The site on this Arthrobacter DUF4440 domain-containing protein posed a mixed chemical problem. Its strands offered backbone groups in need of hydrogen-bond partners, while aromatic and aliphatic side chains lay among acids, lysines and serines. A 75-residue minibinder had to cover the greasy patches without stranding the polar groups.

Target sequence: MPNPSSAELAAIIKTAVEDRNGTVLDNPSAPRLEDGQTTAACRAKRARDLPVVVRSKAGFRSKGFWYTDFSTKITVESVEVTGPTASVHFKELTEEHQASAANGPSKVPSGYSVSETATFRASADGWQLDSIAPSAPGGLLPMSIVKG

Starting binder, the first template: GDEVEVIVAIDEDGEYRLWFPESNDPDELERSLKDDDPDVILFRIKASDPEKMKKKLKKKYPEALEAYKFYLARR

Predicted structure:
């Protein structure tokens, strides 16, 4: 089994984060990762997270606020491959675009940085994303990252 | 209450971004922002509470005040 390139894993991670943030948009986007790029466990977690995100969005919307776009950059900090698994420590830097009922689209985006760990499993079709979670348990997290 | 802090980032076009260190190290956040855009201008703003932060932003960076209000509404 050939070792994955850092660039290959980073591209999957970036798409996964963009898909995650796509669920938060006022008009949510369909995921761009294909089933062959994720494990069944990864897809099951996303399915469990979605109703939590929908509730959070509804709460934010009831206050007159919603997200209109995201822009994400990923920096890989380490990659460790152990047999059929890989672990990637990375930093997400995401710009958030928002709007309000009172004022329309915000002129000034906000942003967040979060340190995360992605895990991958080797399969016949290549390396599949298995999970992404914050590296540390504390702090305030973006709406798209569901605890648990 | 607890002290609050934001980082105002200004790009080469003069456009503002409002960044929240939260429980992260603000030095690490600034380093990440500089690595992403070496020409970015960064200002840390501290205040004793969110109401004082709104007052400082209204005075110094009025365009960023709305982004701070979005952040507070999310919390």
């Amino acid at each position: 089994m050939p070792n994955p390139s850092s660039a290959e894993l980073a591209a999957i991670i970036k798409t996964a984060v963009e898909d995650r943030n796509g669920t938060v948009l006022d008009n949510p986007s369909a995921p761009r990762l294909e089933d062959g790029q994720t494990t069944a466990a990864c897809r099951a977690k996303r399915a469990r997270d979605l109703p939590v995100v929908v509730r959070s969005k509804a709460g934010f919307r009831s206050k007159g606020f919603w997200y209109t776009d995201f822009s994400t950059k990923i920096t890989v900090e380490s990659v460790e491959v152990t047999g059929p698994t890989a672990s990637v420590h990375f930093k997400e830097l995401t710009e958030e675009h928002q709007a309000s009922a009172a004022n329309g689209p915000s002129k000034v985006p906000s942003g967040y940085s979060v340190s995360e760990t992605a895990t991958f499993r080797a399969s016949a079709d290549g390396w599949q994303l298995d999970s992404i979670a914050p590296s540390a348990p504390g702090g305030l997290l973006p709406m798209s990252i569901v605890k648990g | 209450g607890d002290e609050v802090e934001v980082i105002v980032a200004i790009d080469e076009d003069g456009e503002y971004r409002l960044w929240f260190p939260e429980s992260n190290d603000p030095d690490e956040l600034e380093r990440s922002l500089k690595d992403d855009d070496p020409d970015v201008i960064l200002f840390r703003i501290k205040a004793s509470d969110p109401e004082k932060m709104k007052k400082k932003l209204k005075k110094k960076y009025p365009e960023a005040l709305e982004a701070y209000k979005f952040y507070l509404a999310r919390r």

All structures, and all judgments of whether binding rose, fell or held, were computed rather than measured. Each mutant was built on the template, the best design so far. Mutated residues always belong to the binder, and the partners they touch belong to the target.

## Mutant 1

The mutations were S23->D, E63->F, A64->F and E66->Y. Loop residue S23 had grazed target G138 and G139. In helix 3, E63 and A64 had brushed V108, and E66 had hydrogen-bonded to N103. Against the template, this set likely lost heavily on binding. F63 lay against target K107, but the N103 bond disappeared and the pose shifted, perhaps because three new rings crowded the helix.

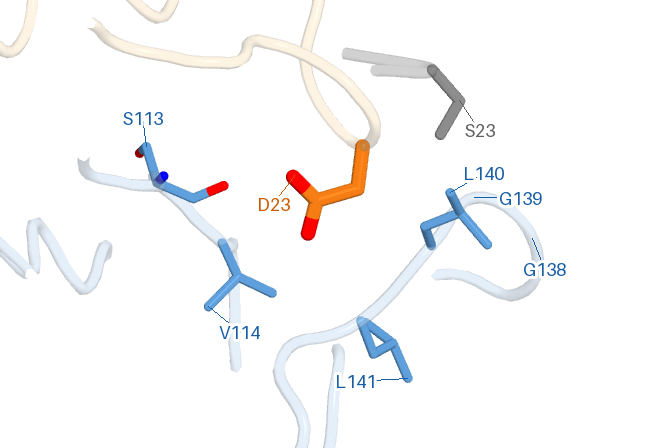
S23->D near target S113 and G138 to L141, with the old side chain gray, the new one orange and target residues blue. These views use one predicted model apiece and draw its polar contacts as dashes; the text goes by what most predictions agree on, which may be fewer bonds.

## Mutant 2

R17->S in strand 2 came with S23->N. R17 had touched target P109 and formed a salt bridge with E95; S23 had skimmed G138 and G139. The outcome was a binder likely tighter than the template. S17 kept only P109, while N23 hydrogen-bonded to the L140 backbone, which the longer amide may have reached more easily. This became the template.

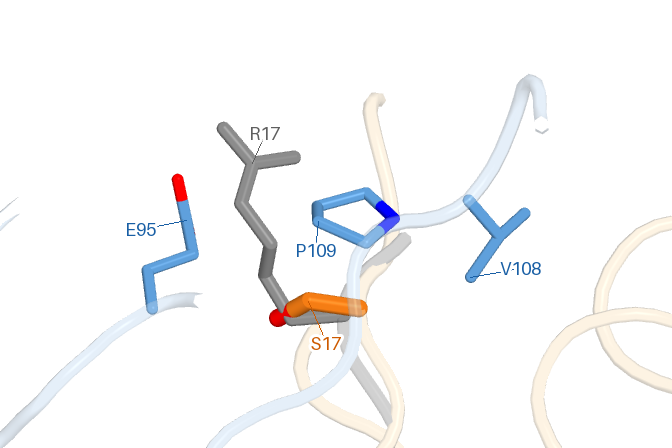
R17->S beside target E95, V108 and P109.

## Mutant 3

S17->W was paired with F70->I. S17 had rested on target P109, and F70, in helix 3, on F65, Q98, A99, S100 and S106. With both applied, binding was predicted to go down. W17 added E95 and H97. I70 gained F60 but gave up A99, S100 and S106, a possible cost that could not be separated from the tryptophan's.

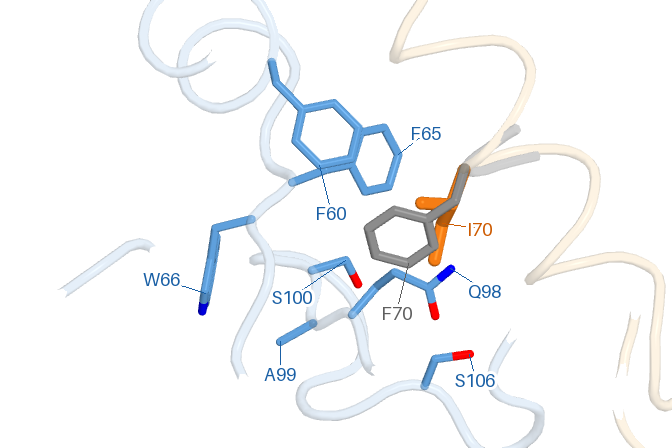
F70->I among target F60, F65, Q98, A99, S100 and S106.

## Mutant 4

N23->E and F70->V replaced the amide bonded to the target L140 backbone and the ring spanning F65, Q98 and their neighbors. Against the template, the pair likely lost on binding. E23 merely touched G139, consistent with a carboxylate being unable to donate a hydrogen bond. V70 met F60, F65 and Q98, and binder Y71 left target L140.

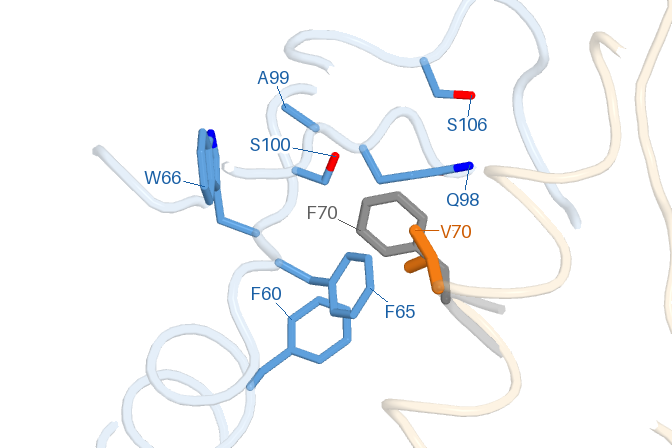
F70->V with target F60, F65, Q98 and S106.

## Mutant 5

This mutant combined E22->G, D36->A, R74->S and R75->Q. E22 and R75 had contacted target L140, D36 had formed a salt bridge with K73, and R74 had bonded to Y67 and paired with E96. The binder came out likely tighter, and became the template.

Both salt bridges vanished, but S74 settled against target F60 and G22 made a backbone hydrogen bond with L140. Binder F20 and P21 gained bonds to target S113, and binder N23 to the S115 backbone. Glycine's flexibility may have let the strand pairing extend, though no mutation was isolated.

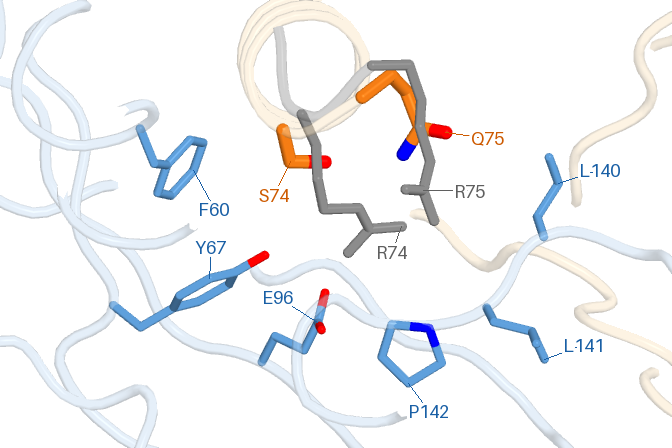
R74->S and R75->Q near target F60, Y67, E96 and L140.

## Mutant 6

The mutations were F20->Q, N24->A, L29->E and L33->F. F20 had paired with the backbone of target G111 and S113, and N24 had bonded to S113 and S115. In helix 1, L29 had grazed L93 and S113, and L33 had leaned on L93. Binding was expected to fall. E29 bonded to S113 and F33 kept L93, but Q20 held only G111 and A24 lost its partners, suggesting a weakened polar network.

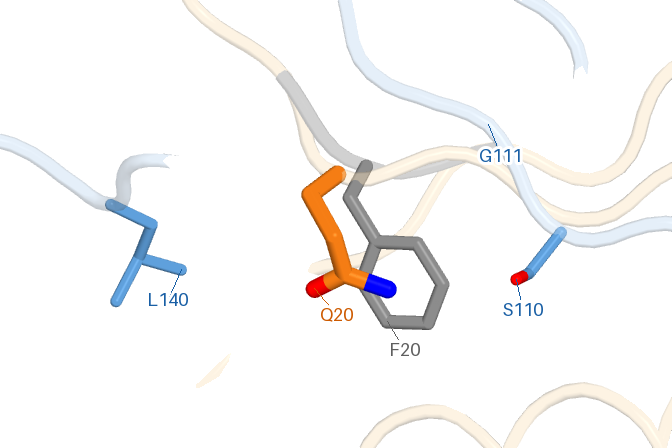
F20->Q beside target S110, G111 and L140.

## Mutant 7

L18->K, L29->I, E66->R and F70->I were tested together. L18 had paired with the backbone of target P109 and G111, and L29 had brushed L93 and S113. E66 had bonded to N103, while F70 had covered F60, F65 and Q98. Against the template, the set likely lost by a wide margin. K18 and I70 kept those partners and I29 touched S113, but R66 lost the N103 bond. Binder F20 also unpaired from target S113, so lost hydrogen bonds may have contributed.

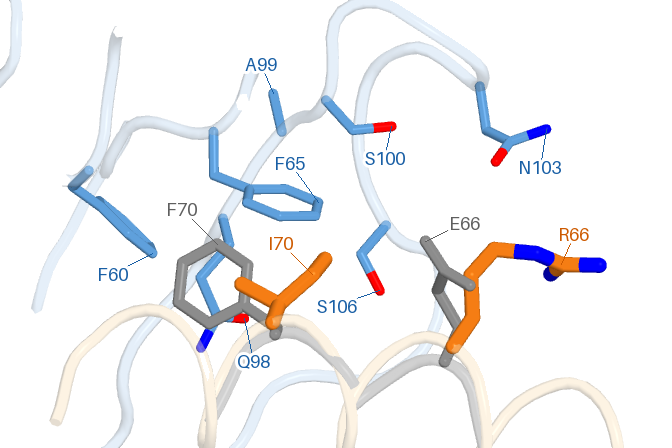
F70->I and E66->R near target F60, F65, Q98 and N103.

## Mutant 8

F20->D accompanied D35->L. F20 had paired with target G111 and S113, whereas D35 had only grazed K73. The result was a binder likely looser than the template. L35 found no lasting partner, and D20 retained G111 alone. Aspartate's poor fit to strand geometry may have frayed the pairing.

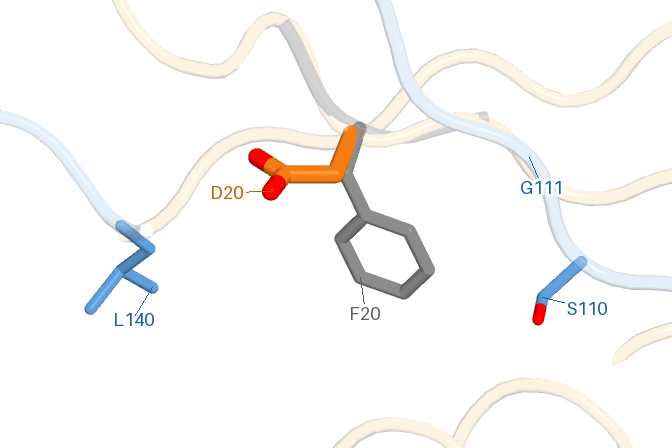
F20->D beside target S110, G111 and L140.

## Mutant 9

E66->M and A67->V changed neighbors in helix 3. E66 had bonded to target N103, and A67 had lightly touched V108 and P109. With these applied, predicted binding went down. M66 moved to S106, and V67 met V108 and S110. The added nonpolar contact apparently did not repay the loss of the N103 bond and of those from binder F20 and P21 to target S113.

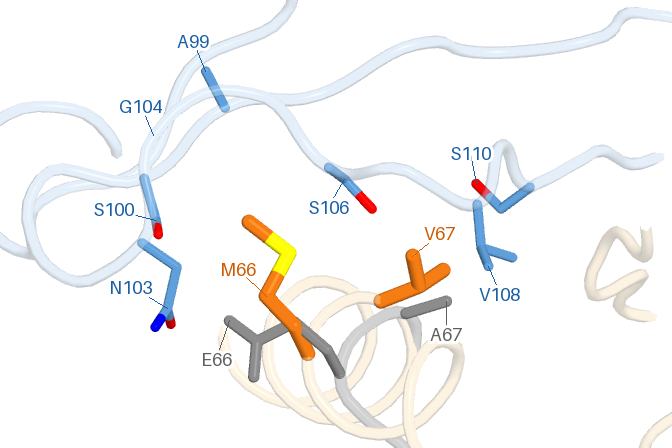
E66->M and A67->V near target N103, S106, V108 and S110.

## Mutant 10

F70->I was combined with Y71->P. F70 had sat against target F60, F65 and Q98, and Y71 against L140. Against the template, the pair likely lost badly on binding. P71 still reached L140, but I70 disengaged, and binder E66 and A73 lost their bonds to target N103 and K63. Proline, lacking a backbone NH, probably disrupted helix 3.

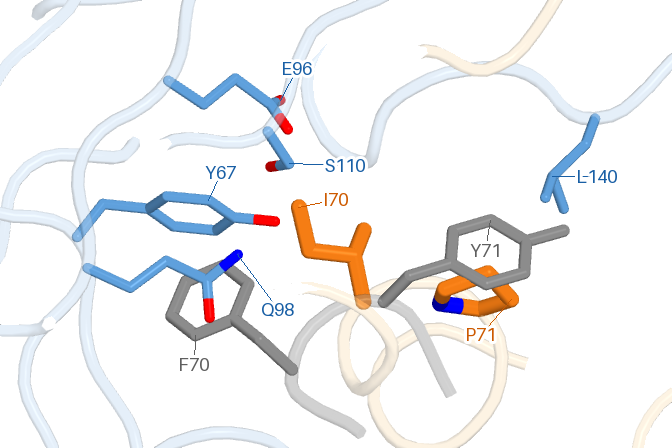
F70->I and Y71->P near target Y67, E96, Q98 and L140, with the old binder laid onto the new pose.

## Mutant 11

F20->Y came with A73->Q. F20 had paired with target G111 and S113. A73 had nestled against F60 and F65, its backbone bonded to K63. This binder was likely looser than the template. Y20 preserved the pairing, while Q73 traded F60 for contact with K63. A longer polar side chain may have suited that aromatic patch poorly.

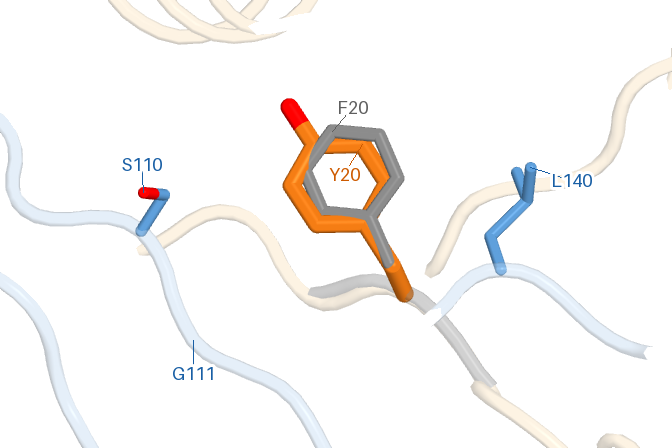
F20->Y beside target S110, G111 and L140.

## Mutant 12

F20->Y was next paired with A73->N, changing the same strand-pairing residue and the alanine against target F60 and F65. Binding was predicted to drop. N73 touched F60, K63 and F65, but Y20 lost the S113 bond and binder F70 left target F60. Either the tyrosine or an amide at binder position 73 could explain both this result and the previous one.

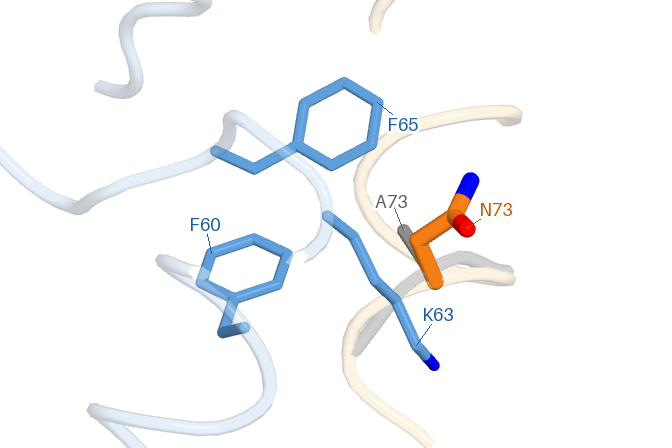
A73->N among target F60, K63 and F65.

## Mutant 13

S32->Q in helix 1 accompanied F70->I. S32 had touched target L93, and F70 had covered F60, F65 and Q98. Against the template, the pair likely won on binding, and was carried forward. I70 kept the same partners, while Q32 stretched across K91 and L93 and hydrogen-bonded to S113. That extra reach plausibly helped, although neither mutation was tested alone. Isoleucine was evidently tolerable despite its presence in earlier losing mutants.

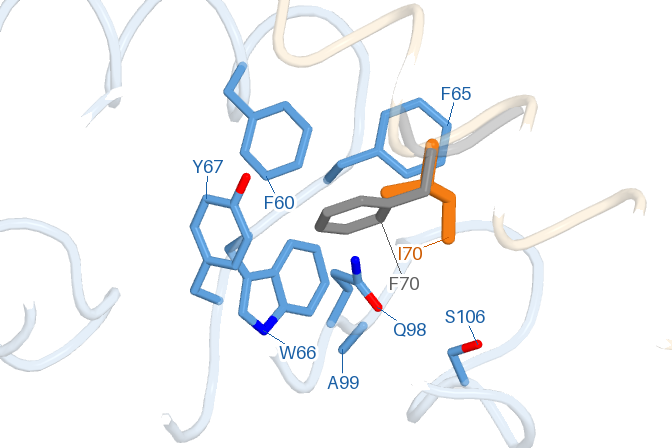
F70->I against target F60, F65 and Q98.

## Mutant 14

The mutations were E28->D and P50->F. E28 had touched target K91 while lying near the like-charged E77; P50, in helix 2, had no regular target partner. The binder came out likely much looser than the template. D28 formed a salt bridge with K91, and F50 stayed off the target. These contacts did not explain the drop; an effect on the binder's fold was possible.

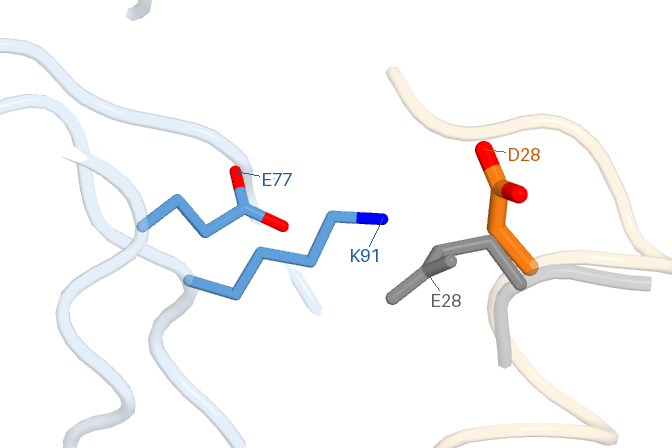
E28->D near target E77 and K91.

## Mutant 15

Y16->P came with R31->Q. Y16 had rested on target V108, and R31 had made no persistent contact. With both applied, binding was expected to stay flat, so the template was kept. P16 still met V108 and Q31 remained free, suggesting that this contact did not require an aromatic ring.

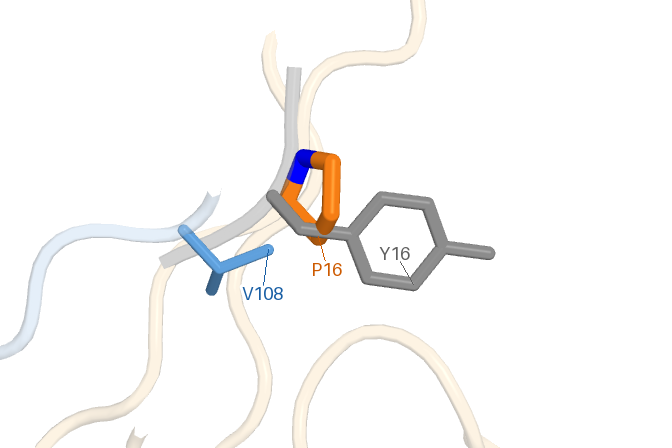
Y16->P beside target V108.

## Mutant 16

L18->A and I70->V trimmed two hydrophobic side chains. L18 had paired with the backbone of target P109 and G111, and I70 had touched F60, F65 and Q98. Against the template, the pair likely lost heavily on binding. All those partners remained, so the cause was unclear. Smaller side chains may have filled the interface or the binder's core less completely.

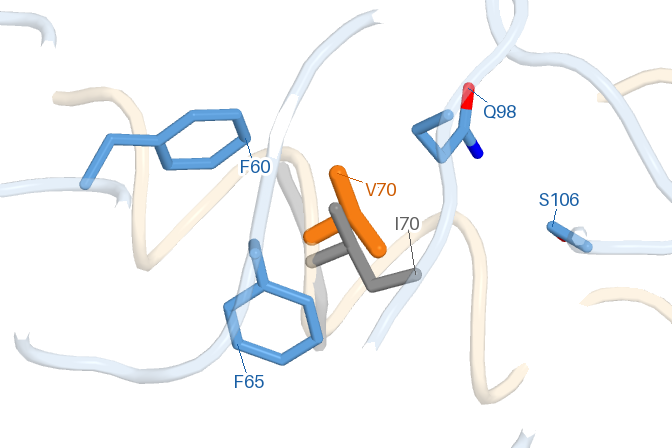
I70->V among target F60, F65, Q98 and S106.

## Mutant 17

S17->V was paired with E28->D. S17 had touched target P109, and E28 had lain against K91, near E77. The binder was likely on par with the template, which was kept. V17 added E95 and S110, and D28 again formed a salt bridge with K91. This tie pointed toward P50->F as the problem in mutant 14, unless V17 masked a cost of D28.

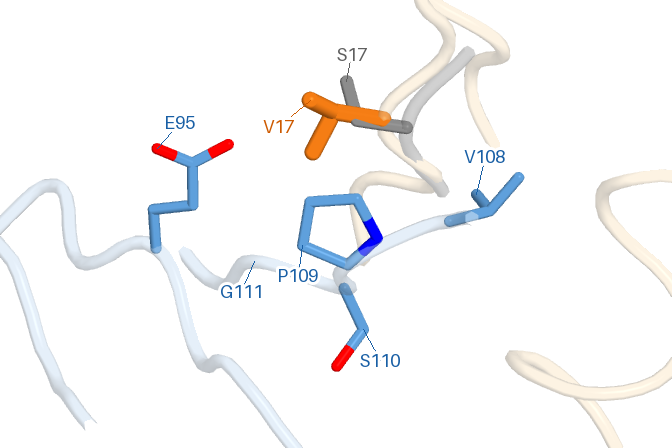
S17->V near target E95, P109 and S110.

## What this target wants

Mutant 13 was the best overall, with a confidently modelled interface and predicted binding far better than the start. It carried R17->S, E22->G, S23->N, S32->Q, D36->A, F70->I, R74->S and R75->Q.

Final binder: GDEVEVIVAIDEDGEYSLWFPGNNDPDELERQLKDADPDVILFRIKASDPEKMKKKLKKKYPEALEAYKIYLASQ

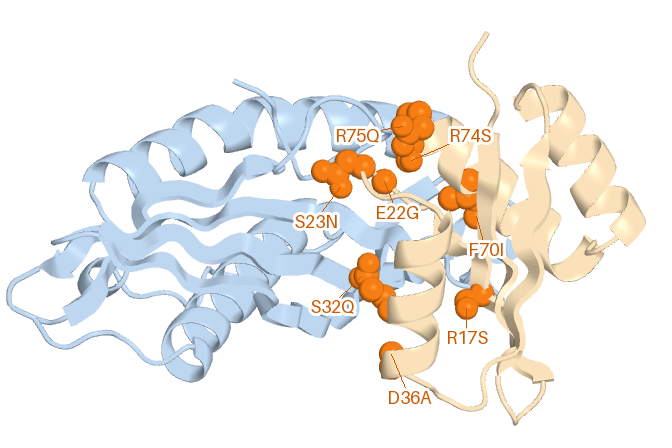
The final complex, with the target pale blue, the binder pale orange and side chains changed from the start as orange spheres.

The predictions favored a binder strand paired with target P109, G111 and S113, with hydrophobic L18, W19 and F20, and W19 spread over target L93 to E95 and Y112. Beside it, they favored neutral amides at binder 23, 24 and 32 bonding to target S113 and S115, and a flexible glycine at 22.

In helix 3, they favored E66 bonded to target N103, isoleucine or phenylalanine at 70 against target F60, F65 and Q98, Y71 on target L140, and small residues at 73 and 74. Binder positions 16, 17, 28 and 31 appeared more forgiving, and the starting salt bridges appeared dispensable.

The predictions disfavored proline or added aromatic bulk in helix 3, valine at binder 70, and replacement of binder L18, F20, E66 or P50. Because mutations always came in groups, each preference remains an inference.